# Mutating a minibinder against Haloquadratum Gar1

The binder covered a patch of β-strands and adjoining loops on Haloquadratum Gar1, a protein of the tRNA/rRNA pseudouridine synthase complex. This surface offered aromatic and aliphatic side chains, an exposed stretch of backbone and a few charged groups.

Target sequence: MQRLGIVTQHVQHLLIARCDSNMKSPPSIGAHAIDESLSTVGRVVDVFGPTSQPYIAITPVETCSPAAILGEKIYAK

Starting minibinder, 92 residues: NNITKKEFDEGKEVLLAFLVKAEEQGPKAEKNFIKIIKKAIAIIKKEPKISDDDMVKEFKKLLKKYGFQSESKKRLILLIKHLKAVVKELLQ

Here is the predicted structure of the unmutated complex.
Amino acid sequence: MQRLGIVTQHVQHLLIARCDSNMKSPPSIGAHAIDESLSTVGRVVDVFGPTSQPYIAITPVETCSPAAILGEKIYAK
Amino acid sequence: NNITKKEFDEGKEVLLAFLVKAEEQGPKAEKNFIKIIKKAIAIIKKEPKISDDDMVKEFKKLLKKYGFQSESKKRLILLIKHLKAVVKELLQ
Repeated sequence: MQRLGIVTQHVQHLLIARCDSNMKSPPSIGAHAIDESLSTVGRVVDVFGPTSQPYIAITPVETCSPAAILGEKIYAK
Repeated sequence: NNITKKEFDEGKEVLLAFLVKAEEQGPKAEKNFIKIIKKAIAIIKKEPKISDDDMVKEFKKLLKKYGFQSESKKRLILLIKHLKAVVKELLQ
């Protein structure tokens, strides 16, 4: 289980997480994202932005509350 | 062939996601991303029939040159379709 980072934004239909600086490899597109409670957050759809600070875009599952996940740690399963 | 409203809106969202993150990084990153977009538009204007796949390849070269990345071919295709639609409107 790899920590992806902290969710910083919810923009329209995507959650955006700031990548951890210690990430050894980026998550695969399509990877399952989970929270600290091991609940499904969604699917990784992109790793993008400035190479000095990449971001992860996640399509949340319908059961994910975007407001509840802001500021929370998320992980690739 | 005309872009759908959904494709136009989704491509705009991809473009804005990059711009927001470039702006948060600072003025240099913002200027570099704008340069990427201007150069991409210039390529499309010069070669209006460039395929989406070939244009994504060119766009990825621009991203890398100016310190950006994206791992999603699908999202880059949407961004390119958006840019093509904008260029088409400008040429009318």

All structures and binding outcomes here were computed, and none was measured.

The binder's first helix lay across target F48 and Y55, its loop at residues 67–72 ran beside target D46 through T51, and its fourth helix reached target D46. All mutations were in the binder, and target residues are labelled as such. Each mutant was compared with the reference, meaning the best design up to that point.

## F18W/E71G

F18, in the first helix, rested against target F48 and G49. In the loop, E71 touched target I29 and V47 and hydrogen-bonded through its backbone to target D46 and V47. The double mutant was disfavored by the calculation. It could not be placed reliably on Gar1. Tryptophan may have crowded the interface, or glycine may have loosened the loop.

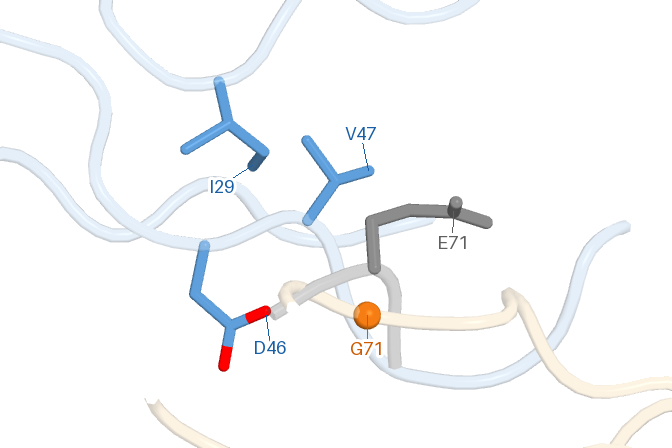
E71G beside target I29, D46 and V47, with the old side chain gray, the new one orange and target residues blue. Dashes in these pictures mark polar contacts in a single prediction; a bond that most other predictions lack is treated as absent in the text.

## F68L

The ring of loop residue F68 lay against target G49 and P50. Leucine made a poorer predicted binder, with no dependable bound position. A smaller, branched side chain perhaps could not replace a flat ring against this turn.

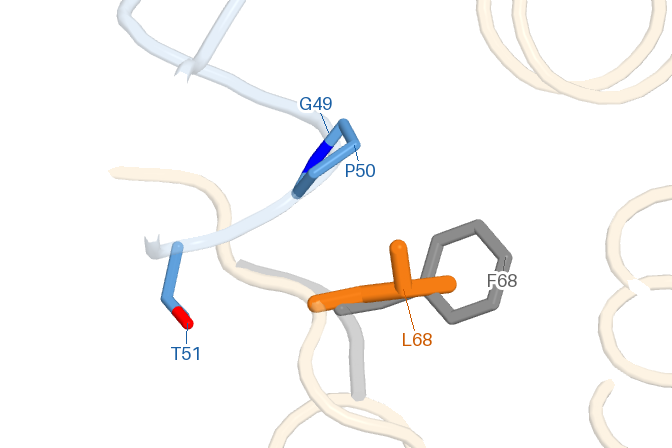
F68L with target G49, P50 and T51.

## Q69F

Q69 contacted target F48, T51 and P54, and its backbone bonded to that of target G49. Phenylalanine left the prediction about level and was not kept. It preserved the backbone bond and added contacts with target V47, G49 and P50, while binder K21 reached target I16. The site evidently accepted a hydrophobic group, but wider contact brought no clear gain.

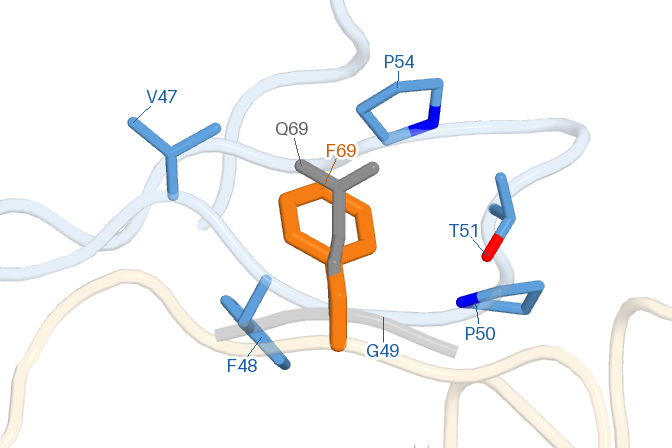
Q69F among target V47, F48, G49, P50, T51 and P54.

## E24H/G67R

E24, in the first helix, only grazed target Q9 and Y55, while G67 hydrogen-bonded through its backbone to target T51. The calculation strongly disfavored the pair. No trustworthy complex emerged. Arginine may have fitted badly in the loop, though this mutant could not separate the two effects.

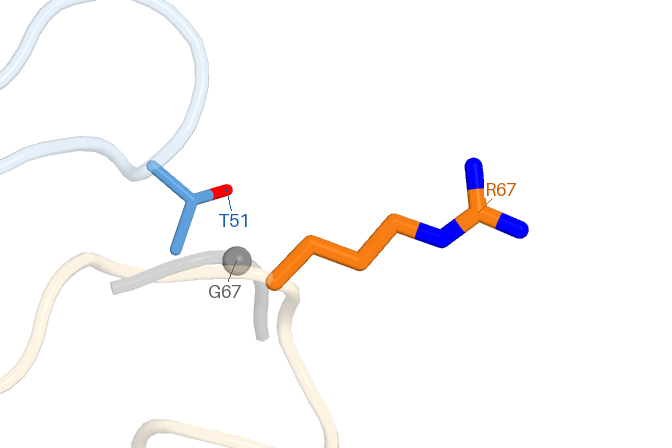
G67R near target T51, with the mutant laid onto the reference pose.

## E13S/S70L

E13, in the first helix, touched target Q12, and loop residue S70 hydrogen-bonded to target D46. This mutant was a poorer predicted binder, and its placement was uncertain. Leucine removed a hydroxyl suited to the target carboxylate, a plausible cost, but shortening residue 13 could also have contributed.

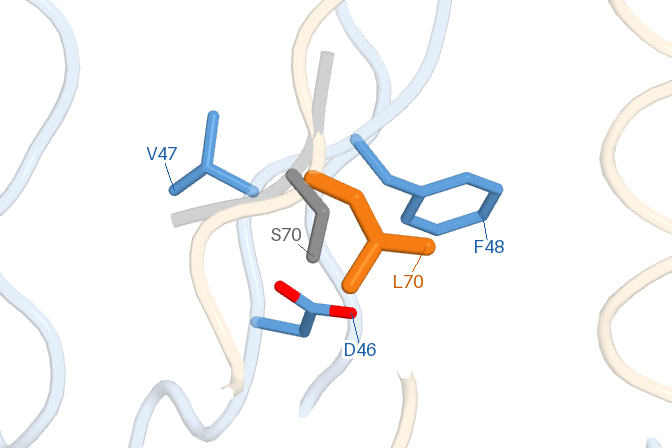
S70L beside target D46, V47 and F48.

## Q25Y

Q25, in the first helix, lay against target P50 and hydrogen-bonded to target S52. Tyrosine was disfavored by the calculation. With no reliable model of the complex, the cause stayed open, although the long, rigid phenol may have fitted this spot poorly.

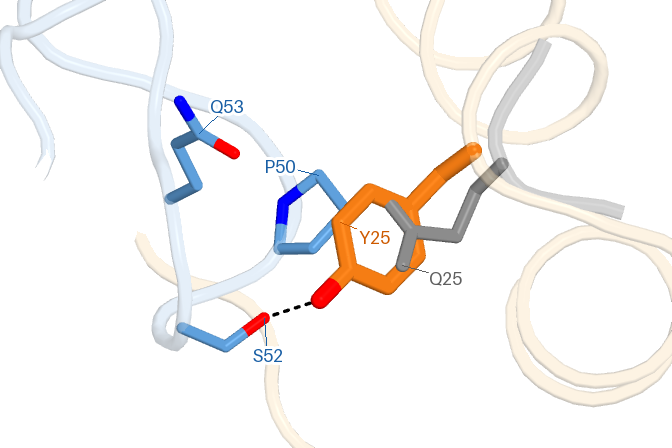
Q25Y with target P50, S52 and Q53.

## E13Q

This mutation replaced the acid touching target Q12 with an amide of similar size. The result was a poorer predicted binder whose position on Gar1 was unresolved. Because the shape hardly changed, the carboxylate itself probably mattered, which would also fit E13S/S70L.

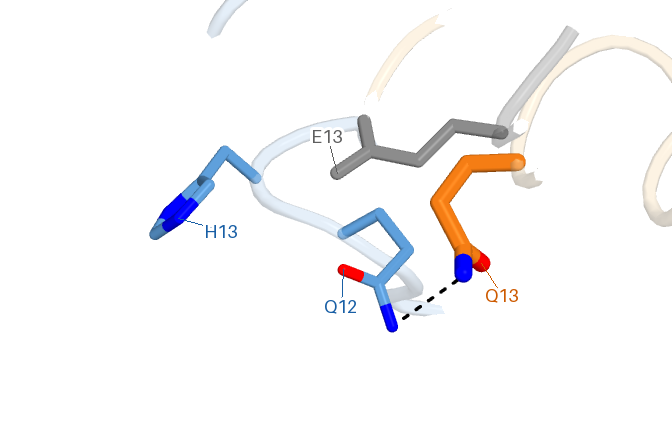
E13Q near target Q12 and H13.

## R75Y

From the fourth helix, R75 leaned on target D46 and formed a salt bridge with it. Tyrosine gave a far poorer predicted binder. No bound arrangement was convincing. A rigid, neutral ring was probably a bad substitute for a flexible cation beside the aspartate.

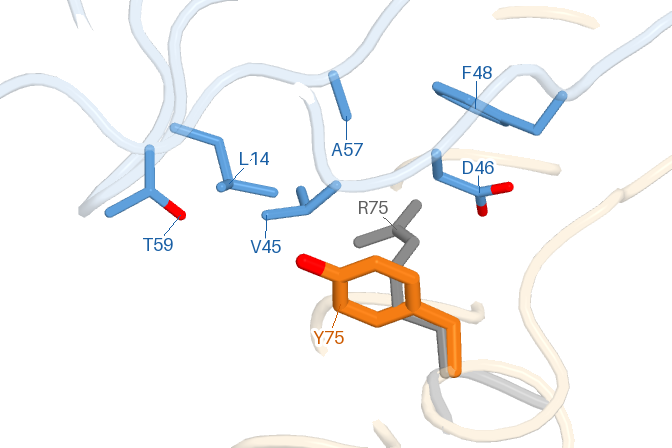
R75Y laid onto the reference pose, with target L14, V45, D46, F48, A57 and T59.

## V20A

V20 sat in the first helix without any persistent contact with Gar1. The calculation favored alanine, and V20A became the reference. A20 made no steady contact either, so contacts did not explain the gain. Alanine's greater helix propensity, or its smaller size, may have helped the helix settle.

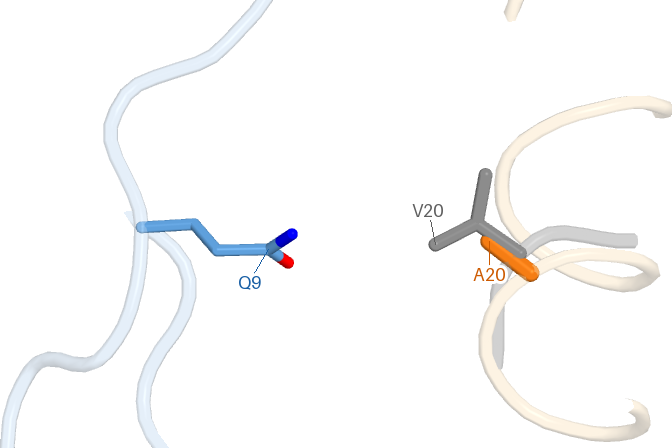
V20A near target Q9.

## Q25E

Glutamate replaced the amide that touched target P50 and bonded to target S52. The mutant was strongly disfavored by the calculation. E25 stayed against target P50 and formed a salt bridge with target R18, but the bond to target S52 disappeared, and binder A17 lost contact with target F48. The new charge pair may have drawn the helix away from a better seat.

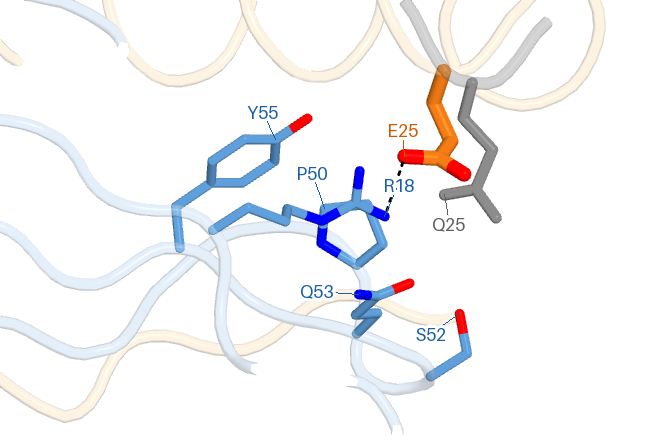
Q25E with target R18, P50, S52, Q53 and Y55.

## F18H/G67I

F18 had rested on target F48 and G49, and the G67 backbone had bonded to target T51. Together these mutations made a much poorer predicted binder, for which no contacts could be trusted. A more polar ring at 18 or a β-branched residue in the loop could each have been responsible.

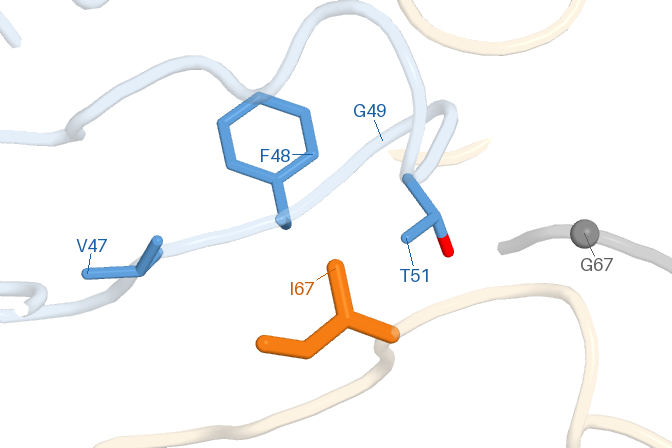
G67I laid onto the reference pose, beside target V47, F48, G49 and T51.

## A17L/R75V

A17, in the first helix, touched target F48, and R75 paired its charge with target D46. The calculation disfavored this combination. L17 reached target I16 as well as F48, and V75 still touched target D46 but could form no salt bridge. Binder F18 also lost target G49. Removing the positive charge was a likely cost, as with R75Y, though the leucine's effect was not isolated.

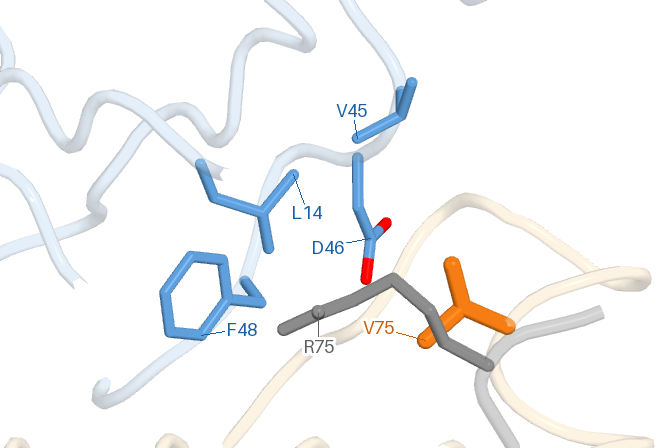
R75V with target L14, V45, D46 and F48.

## K21V/Q69I

K21, in the first helix, hydrogen-bonded to target Q9 and lay across target F48 and Y55. Q69 touched target F48, T51 and P54. This mutant was a far better predicted binder and became the reference, with V20A retained.

V21 gave up the hydrogen bond and nestled against target I16, F48 and Y55. I69 kept the glutamine's contacts, including the backbone bond to target G49. Binder E13 gained packing and hydrogen bonds with target H13, while binder F18, Q25 and E71 lost their links to target G49, S52 and I29, respectively. Compact hydrophobic side chains probably suited the surface around target F48 better than long polar ones, but neither mutation could be credited alone.

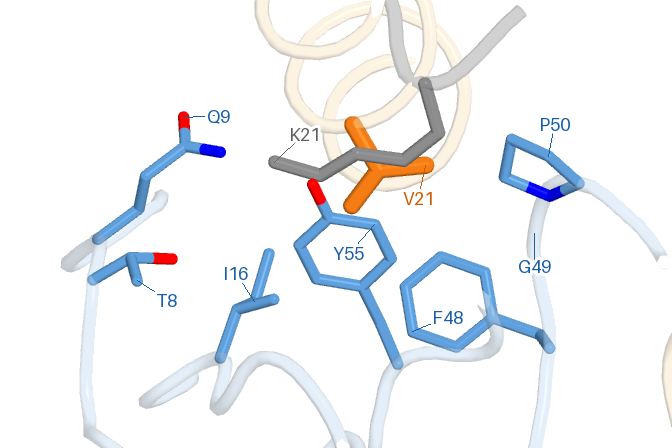
K21V among target T8, Q9, I16, F48, G49, P50 and Y55.

## S72H

Loop residue S72 touched target D46 and bonded to it through the backbone. Histidine was disfavored by the calculation. It kept those interactions and added a hydrogen bond to the backbone of target V45, but binder V21 lost target I16. The larger side chain may have shifted the binder unfavorably.

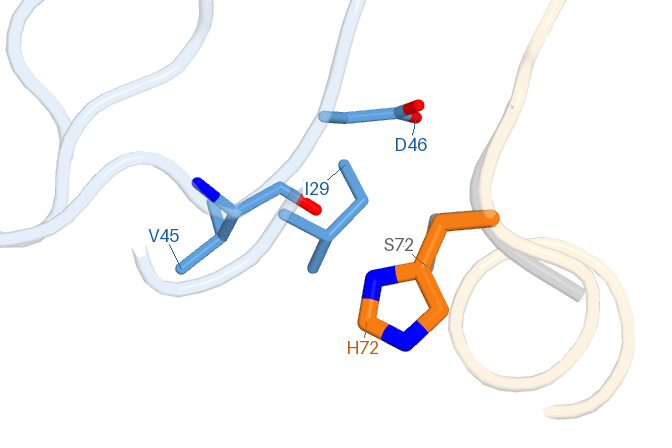
S72H beside target I29, V45 and D46.

## Q25F

In this reference, Q25 contacted target P50, Q53 and Y55 and hydrogen-bonded to the last. With phenylalanine the prediction was essentially unchanged, so glutamine stayed. The ring held target P50 and Q53 but not Y55, and binder V21 lost target I16. The contrast with Q25Y could reflect either the absent hydroxyl or the changed reference.

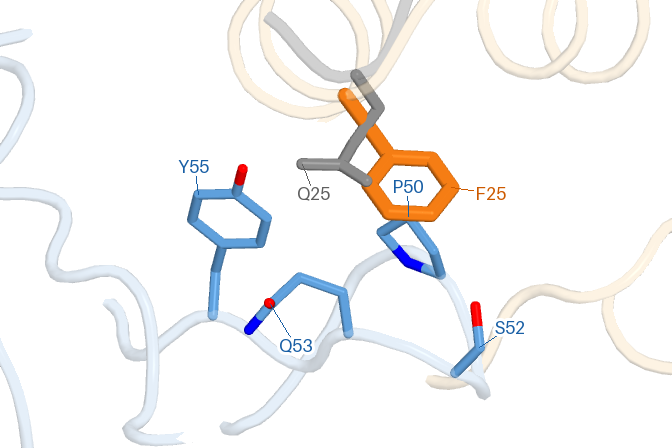
Q25F with target P50, S52, Q53 and Y55.

## A20L

A20 now made a backbone hydrogen bond to target Q9. Leucine was neither favored nor disfavored by the calculation and was not adopted. It touched target Q9 and V11. Binder L16 moved from target Q12 to V11, the backbone of binder D9 bonded to target Q12, and binder E13 lost part of its hold on target H13. These gains and losses may have cancelled. Tolerance of leucine suggested that valine's drawback had been β-branching more than size.

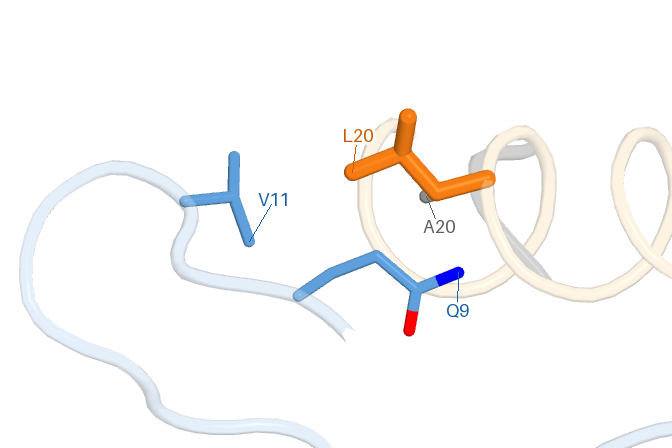
A20L near target Q9 and V11.

## E24H

E24 by now touched target T8, formed a salt bridge with target R18, and both touched and hydrogen-bonded to target Y55. Histidine made a comparable predicted binder, and the reference stood. H24 contacted target T8, Q9, R18 and Y55 and kept the hydrogen bond, while binder Q25 lost target Y55. The salt bridge thus seemed dispensable. This also cast suspicion on G67R in E24H/G67R, although the reference had since changed.

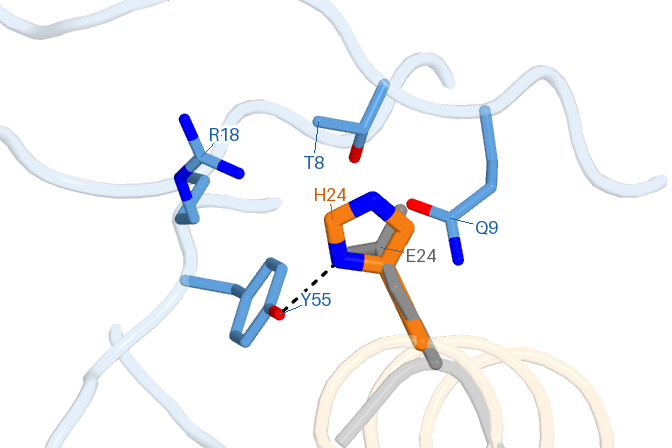
E24H with target T8, Q9, R18 and Y55.

## E24N/R75K

E24 bridged to target R18 beside target T8 and Y55, while R75 touched target V45 and bridged to target D46. The prediction barely moved, and neither mutation was kept. N24 hydrogen-bonded to target Q9 and Y55, and K75 touched target V45 and D46 without a salt bridge. Binder A20 gained packing against target Q9, and binder V21 lost target I16. Set against tyrosine and valine, lysine suggested that a long cation at 75 mattered more than an exact bridge.

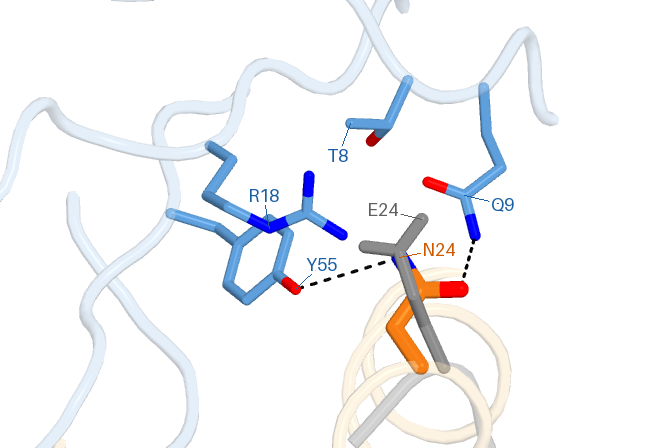
E24N with target T8, Q9, R18 and Y55.

## G67H/E71R

Both loop residues bonded through their backbones, G67 to target T51 and E71 to target D46 and V47. The calculation found this mutant about equal to the reference, which was retained. Those bonds all survived, and R71 reached target P26, while binder V21 and I69 lost target I16 and T51, respectively. Glycine was therefore not essential at 67 in this setting, and the tolerated charge reversal suggested that position 71 worked mainly through its backbone.

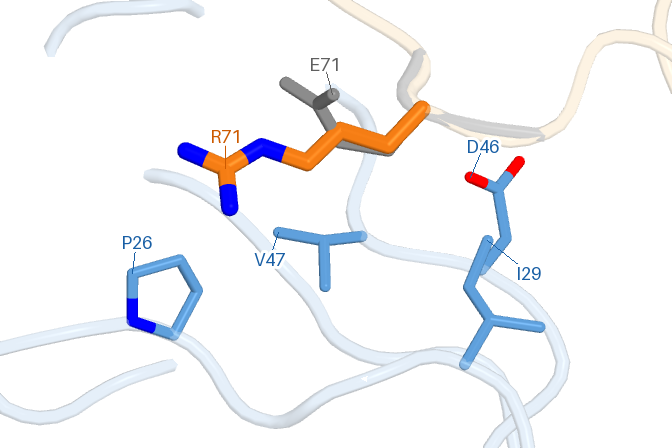
E71R beside target P26, I29, D46 and V47.

## V20A/K21V/Q69I

The best design carried V20A/K21V/Q69I. It was a far better predicted binder than the start, with a confidently modelled interface.

Final sequence: NNITKKEFDEGKEVLLAFLAVAEEQGPKAEKNFIKIIKKAIAIIKKEPKISDDDMVKEFKKLLKKYGFISESKKRLILLIKHLKAVVKELLQ

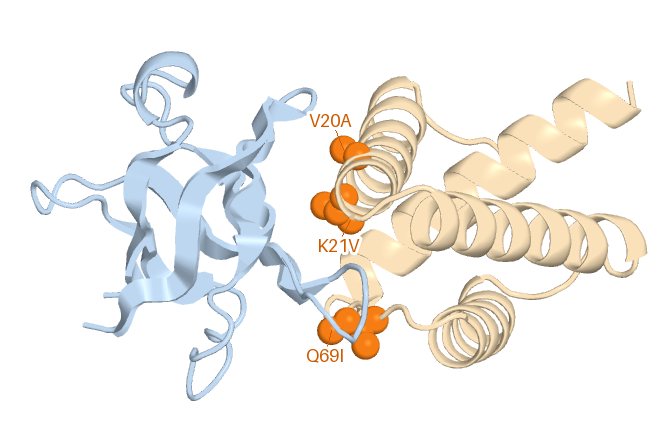
The whole final complex, with the target pale blue, the binder pale orange and side chains that differ from the start as orange spheres.

## What Gar1 wanted from a binder

The predictions favored a hydrophobic face over target I16, F48 and Y55, supplied by binder A17, F18, V21 and I69. The largest gain came when aliphatic residues entered 21 and 69 together. Nearby, the helix-friendly alanine was preferred to valine at 20, and leucine later did about as well as alanine.

They also favored a loop whose backbone bonded to target D46, V47, G49 and T51, with binder F68 against target P50 and a small serine at 72. Around target D46, the favored designs offered the S70 hydroxyl and a long cation at 75. On the first helix, glutamate was preferred at 13, position 24 accepted several polar residues, and position 25 accepted glutamine or phenylalanine.

The calculation argued against glutamine at 13, glutamate or tyrosine at 25, leucine at 68, histidine at 72 and tyrosine at 75. Replacing F18 or S70, or introducing G67R, G67I, E71G or R75V, was suspect only from double mutants. An added salt bridge or hydrogen bond did not by itself make a better predicted binder.